Mutating a nanobody against a bacterial DUF433 protein

The starting design was a 114-residue nanobody that lay across strands, loops and helices of its target, a bacterial DUF433 domain-containing protein.

Target sequence: MSISIVAEPAPLTVDADGVIRVGGTRVTLDTIVAAFLDGATAEEIAQQYPSLDLADIYAAISYYLRHRPEVEAYLQQRRRLAEEVRRENERRFAPHGVRARLLARRQRRG

Starting nanobody: QVQLVESGGGLVQAGGSLRLSCAASGSIANALILGWYRQAPGKQRELVAAIILRDPINYADSVKGRFTLSRDNAKNTVYLQMNSLKPEDTAVYYCNVQLERRYWGQGTQVTVSS

Computed backbone of the complex, before any changes:
């Protein structure tokens, strides 16, 4: 027998902003997990994202299923960061936000 | 809340070695991502090395084979062993630990002279 059983690492990388991407592509772990939880098969995901190898999609899903607490915490952190960026943009550019208007007045007047 | 304190930076001649340490004030055993970033003067912060969800270690191409990332969960410490240092490795090195949120150290200066 010439087959060696070796654990293969998940095809995940992290970019400079702390975003986990899959298979050496720009597609995020967030995207794969969200599609999976919405009921998409790995094959359907591969058709939506042609840059992804099907094996890498299956590996990412398998990794999620084996590490749900860690991946879900990561995804929650990602959502919190996105929400914080949205709030900051609303404070700077929204004309009628009551909370943002009050904060802007206090910061300017001291 | 987790505080991160880097140490081990300094001035070293090209070809030399340094070992950076990042001590965390709380447990890092369940960290989602942990590693090191660096920022040279006038440049954007870039990834040096990270452990992603325990596996695999992700190294910048410019440091592969020279730098080694490791962790000691019992001591809540992350290490970066830097060998064969080059002047272009000169930067402030920052520890990053991603738990329920992202935690950053204040940085340690590494200066590699010719």
């Amino acid at each position: 027998m010439s087959i060696s059983i070796v654990a293969e690492p998940a095809p995940l990388t992290v970019d400079a902003d702390g975003v986990i991407r899959v298979g050496g592509t720009r597609v995020t772990l967030d995207t794969i997990v969200a599609a999976f939880l919405d009921g998409a098969t790995a094959e359907e995901i591969a058709q939506q994202y042609p840059s992804l190898d099907l094996a890498d999609i299956y590996a990412a899903i398998s990794y999620y299923l084996r590490h749900r607490p860690e991946v879900e915490a990561y995804l929650q952190q990602r959502r919190r960061l996105a929400e914080e960026v949205r709030r900051e943009n609303e404070r700077r550019f929204a004309p009628h936000g009551v909370r943002a208007r009050l904060l802007a007045r206090r910061q300017r007047r001291g | 809340q987790v505080q991160l304190v880097e140490s081990g930076g300094g001035l070293v001649q090209a070809g030399g070695s340094l070992r950076l340490s990042c001590a965390a004030s709380g447990s890092i055993a369940n960290a989602l991502i942990l590693g090191w970033y660096r920022q040279a003067p006038g440049k954007q912060r870039e990834l040096v090395a990270a452990i992603i969800l325990r596996d695999p270690i992700n190294y910048a191409d410019s440091v592969k084979g020279r730098f080694t990332l490791s962790r000691d969960n019992a001591k809540n410490t992350v290490y970066l062993q830097m060998n064969s240092l080059k002047p272009e490795d000169t930067a402030v090195y920052y520890c990053n630990v991603q738990l329920e949120r992202r935690y950053w150290g204040q940085g340690t200066q590494v200066t590699v002279s010719s």

Numbering is sequential along each chain, without an antibody scheme. In CDR1, the binder's Leu32 rested on the target's helical Ala73 and Tyr74, and Ile33 bridged target Val14, Ile20 and Tyr74. In CDR2, Ile52 covered target Leu12, Thr13, Val14 and Ile20, while Leu53 reached target Ile20, Tyr63 and Glu70. Gln98 in CDR3 hydrogen-bonded to target Gln77, and framework Tyr37 to the backbone of target Asp15. All structures and outcomes here came from computation, not experiment.

In the first round, the binder with L99K was predicted to outbind the starting design. In CDR3, leucine had grazed target Gln77, and lysine brushed Ala73 and Tyr74 as well. Such faint contacts hardly explained the gain, although lysine generally suits an exposed edge. This variant became the current lead.

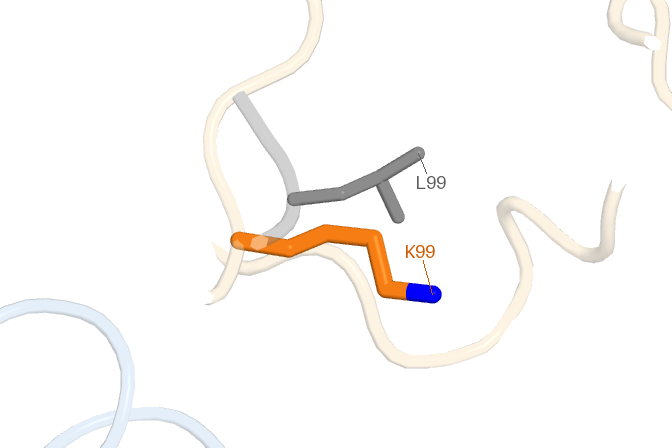
L99K is shown with no target residue near enough to draw; close-ups color the old side chain gray, the new one orange and target residues blue. Only one of the repeated predictions is pictured each time, with dashes for its possible hydrogen bonds; some don't hold up in repeat predictions, and the text doesn't count them.

For N58Q/E100D, the predicted call was far better. Like asparagine before it, binder Gln58 lay against target Thr13 and hydrogen-bonded to the Val14 backbone. Binder Asp100 kept its predecessor's backbone hydrogen bond to target Arg80. The unchanged contacts left the gain unexplained, and neither mutation could be credited alone. Both were carried forward.

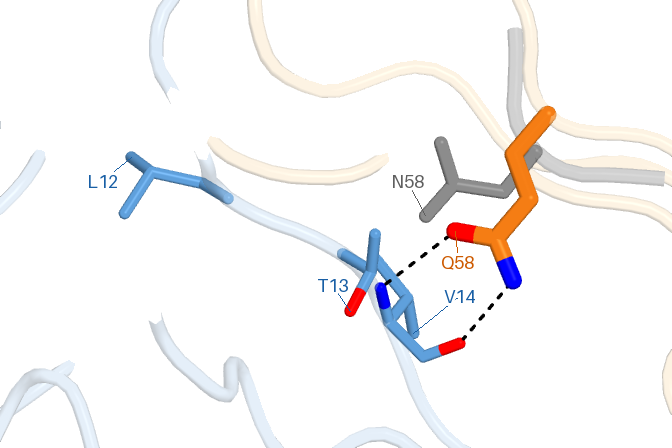
N58Q is shown beside target Leu12, Thr13 and Val14.

The L53K variant was expected to bind far worse than the current lead. Leucine had rested against target Tyr63, His67 and Glu70, and with lysine the complex could not be modelled reliably. In this background, the lost hydrophobic contact may have mattered. Leucine stayed.

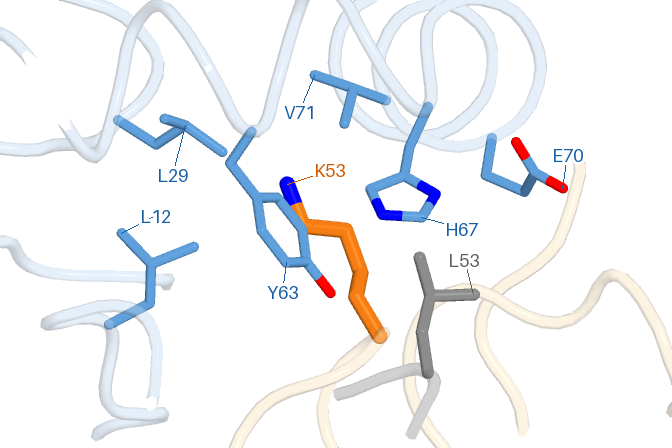
L53K is laid onto the earlier pose near target Tyr63, His67 and Glu70.

Q58Y/R101T might well bind far less tightly, by prediction, and was dropped. It replaced the glutamine bonded to target Val14 with a bulky ring, and removed a binder arginine near the like-charged target Arg80. No dependable pose emerged, so the cause remained uncertain.

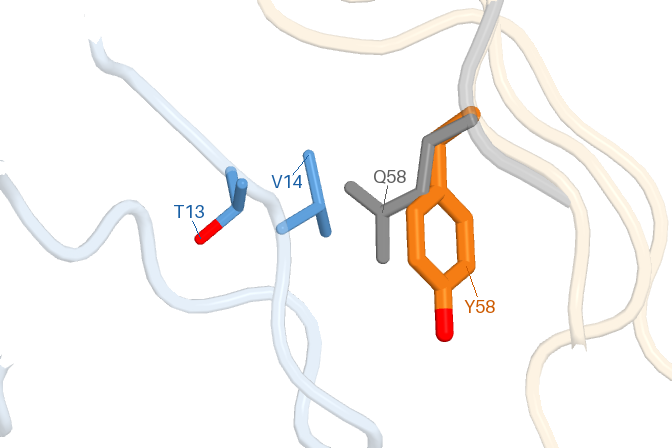
Q58Y is laid onto the earlier pose beside target Thr13 and Val14.

Variant I52E/D55M/P56V/K99M gave a large loss in predicted affinity and could not be placed with confidence. Binder Asp55 had touched target Tyr63, Pro56 had met target Pro9, and Lys99 was peripheral. Putting a charge at position 52, against target Leu12, Val14 and Ile20, was a plausible but unproven culprit. All four were discarded.

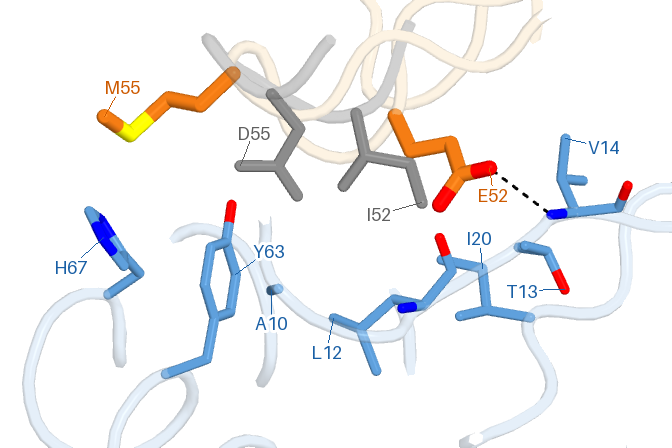
I52E and D55M are shown with target residues including Leu12, Val14, Ile20 and Tyr63.

The computed result for L32I/I33Y was much weaker binding, with no trustworthy pose. The original pair had together covered target Val14, Ile20, Glu70, Val71 and Tyr74. Different branching or an added ring may have spoiled that hydrophobic fit, and the current lead stood.

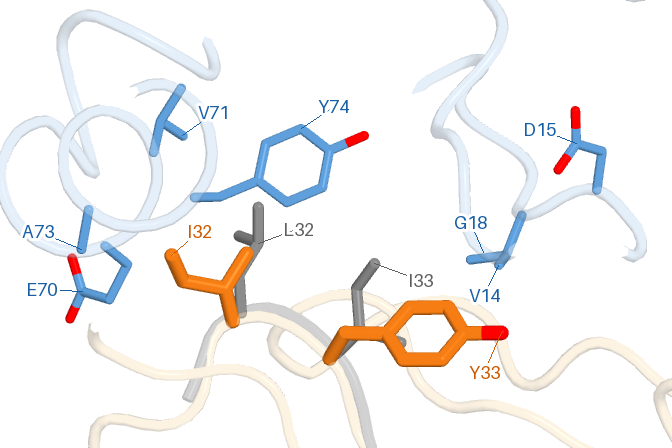
L32I and I33Y are laid onto the earlier pose near target Val14, Val71 and Tyr74.

The binder with D55L was predicted to outbind the current lead. Aspartate had touched only target Tyr63, whereas leucine also reached Pro9, Ala10 and Leu12. Covering this nonpolar patch with an uncharged side chain probably helped, and binder Leu53 also gained a backbone hydrogen bond to target Tyr63. The mutation was kept.

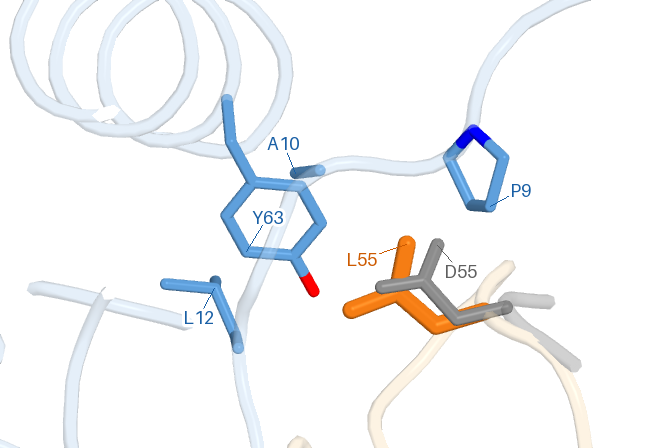
D55L is shown against target Pro9, Ala10, Leu12 and Tyr63.

On R101N, the predicted call was no real difference. Asparagine removed the positive charge near target Arg80 but only skimmed that residue and Gln77, suggesting that the repulsion had cost little. The current lead was unchanged.

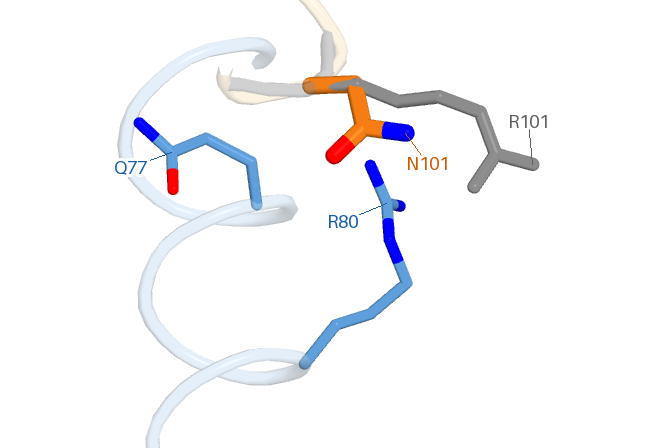
R101N is shown near target Gln77 and Arg80.

The reversion K99L was expected to bind about the same. Leucine, like lysine, only brushed target Ala73 and Tyr74. Neighboring binder Gln98 lost its hydrogen bonds but gained contact with target Tyr74. Lysine stayed, although its earlier advantage seemed to depend on context.

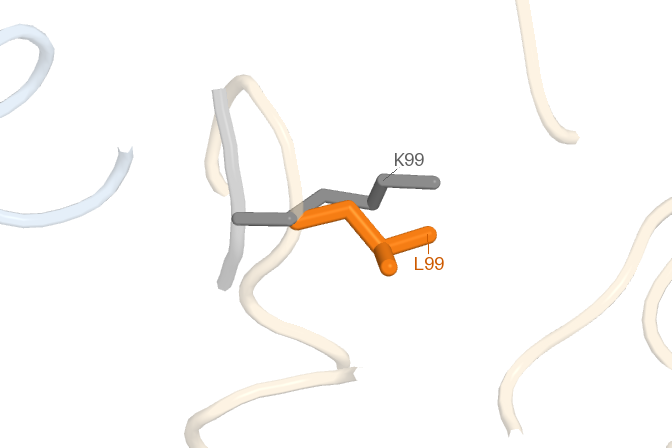
K99L is shown with no target residue near enough to draw.

Taken alone, Q98M might well bind far less tightly in the model. Methionine lay against target Tyr74 and Gln77 but gave up glutamine's hydrogen bonds to Gln77 and the Gly18 backbone. Binder Leu32 also slipped off target Ile20, Tyr63 and Val71, which may have been the greater cost. The mutation was not kept.

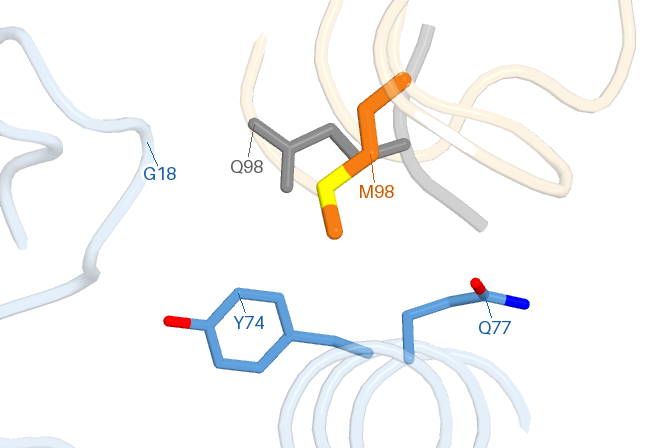
Q98M is shown beside target Gly18, Tyr74 and Gln77.

Variant I52D brought a large predicted affinity loss and no credible pose. Isoleucine had covered target Leu12, Thr13, Val14 and Ile20, a largely nonpolar surface where a carboxylate would probably shed water without finding a partner. This agreed with the earlier variant carrying glutamate here. Isoleucine stayed.

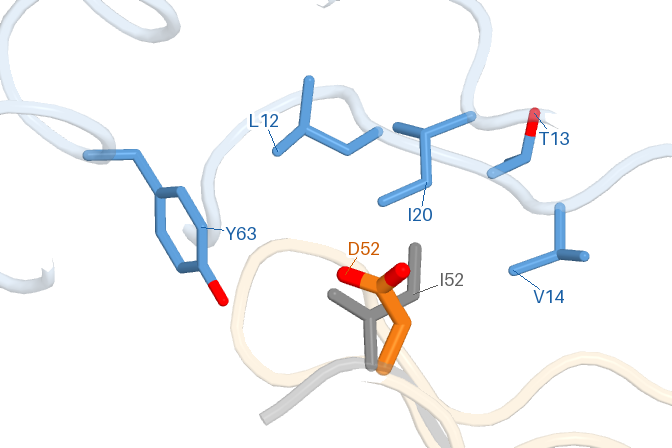
I52D is laid onto the earlier pose against target Leu12, Thr13, Val14, Ile20 and Tyr63.

Computed binding for L53N was essentially unaltered. Asparagine lost leucine's contact with target Glu70 but preserved the backbone hydrogen bond to Tyr63. With binder Leu55 present, position 53 apparently did not need a hydrophobic side chain. The current lead remained.

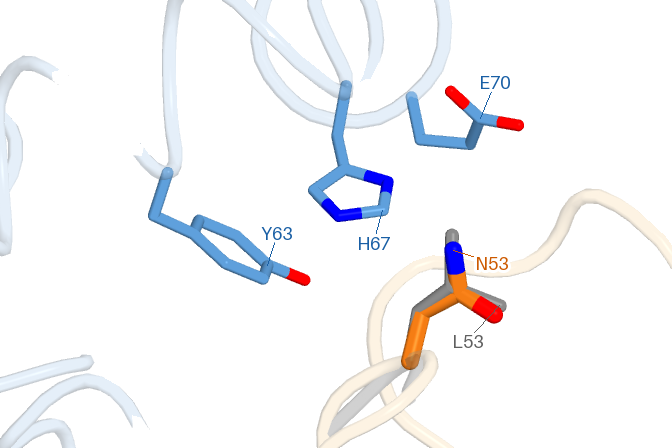
L53N is shown near target Tyr63, His67 and Glu70.

The binder with L53Y/P56L/Q58L/K99V was predicted to underperform the current lead badly and had no reliable pose. It added a ring near target Glu70, replaced the proline against target Pro9, removed the polar group bonded to target Val14 and altered a peripheral lysine. The effects could not be separated, and none was kept.

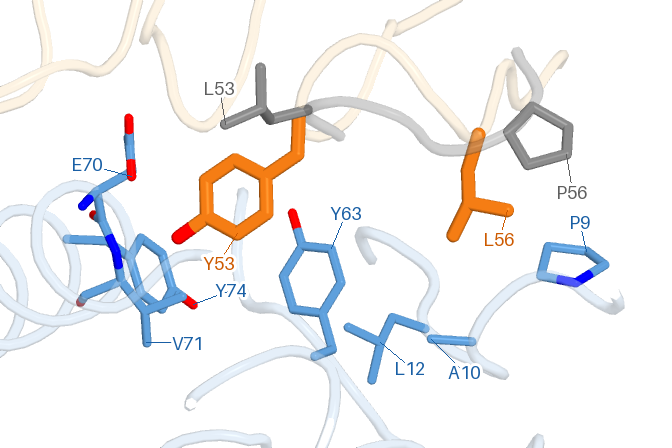
L53Y and P56L are laid onto the earlier pose near target Pro9, Tyr63 and Glu70.

For I33V, the predicted call was roughly even. The shorter valine lost target Tyr74 but still covered Val14 and Ile20, which apparently sufficed. The current lead kept isoleucine.

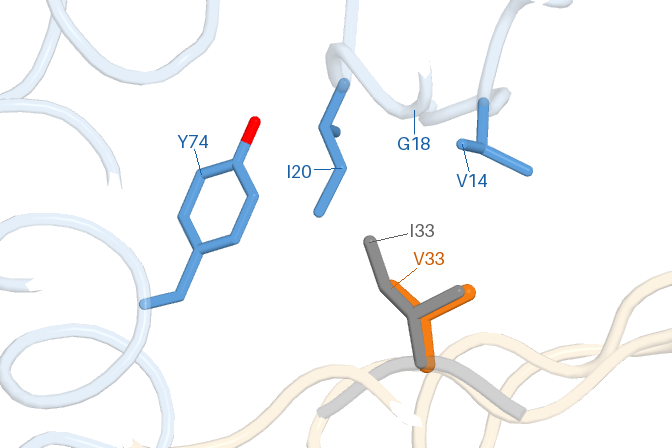
I33V is shown with target Val14, Gly18, Ile20 and Tyr74.

The L53K/R54N/Q98M/R101N variant was expected to bind better. Binder Lys53 retained the backbone bond to target Tyr63 and the contact with Glu70, and added His67. Binder Asn54 hydrogen-bonded to target His67, which arginine had merely touched. Met98 again traded hydrogen bonds for nonpolar contact with target Tyr74 and Gln77, this time with binder Leu32 holding its place, while Asn101 skimmed target Gln77 and Arg80.

L53K and Q98M had each fared far worse alone, so their effects appeared to depend on their surroundings. R54N was never isolated and could not take the credit. All four entered the current lead.

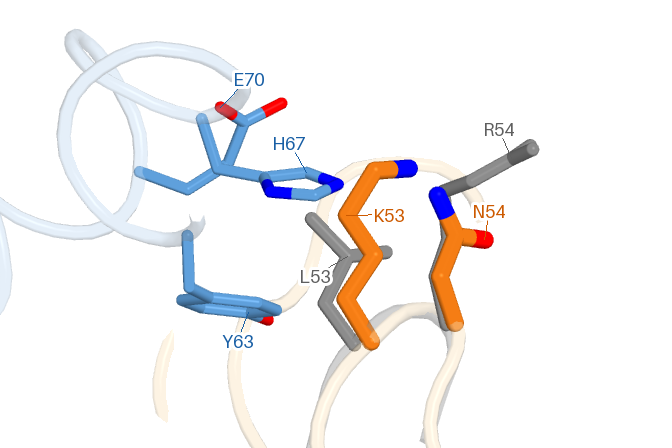
L53K and R54N are shown beside target Tyr63, His67 and Glu70.

By prediction, I33T/K53N might well bind less tightly. Binder Thr33 retained only target Ile20, losing Val14 and Tyr74, and Asn53 kept the backbone bond to target Tyr63 but lost His67 and Glu70. Since asparagine had been tolerated earlier, the polar threonine was the likelier cause, though it was not tested alone. Both were dropped.

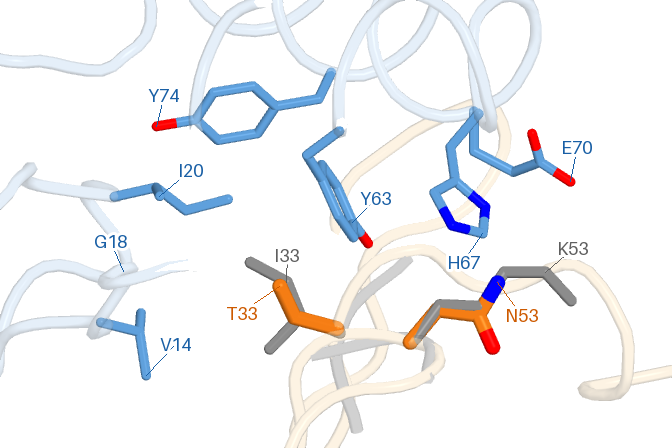
K53N and I33T are shown with target residues including Val14, Ile20, Tyr63, Glu70 and Tyr74.

The best design overall came from round 15 and carried L53K/R54N/D55L/N58Q/Q98M/L99K/E100D/R101N. Its modelled interface was confident, and it was predicted to bind far better than the start.

Final nanobody: QVQLVESGGGLVQAGGSLRLSCAASGSIANALILGWYRQAPGKQRELVAAIIKNLPIQYADSVKGRFTLSRDNAKNTVYLQMNSLKPEDTAVYYCNVMKDNRYWGQGTQVTVSS

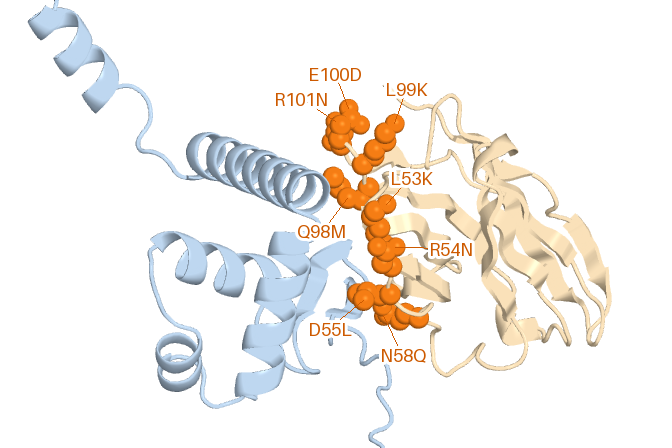
The final complex is shown with the target pale blue, the binder pale orange and the changed side chains as orange spheres.

The predictions favored aliphatic side chains at binder positions 32, 33 and 52, covering the target surface formed by Leu12, Val14, Ile20, Val71 and Tyr74, with Leu55 extending that cover to target Pro9, Ala10 and Tyr63. Around this core, they favored a design with hydrogen bonds from binder Gln58 to the target's Val14 backbone, from Asn54 to target His67, and from the backbones of positions 53 and 100 to target Tyr63 and Arg80.

Binder positions 99 and 101 were comparatively tolerant, while Lys53 and Met98 were favored only in combination with other changes. The predictions argued most clearly against an acidic residue at position 52. Less certainly, because they came with other mutations, they also disfavored a polar residue at 33 and tyrosine at 33, 53 or 58.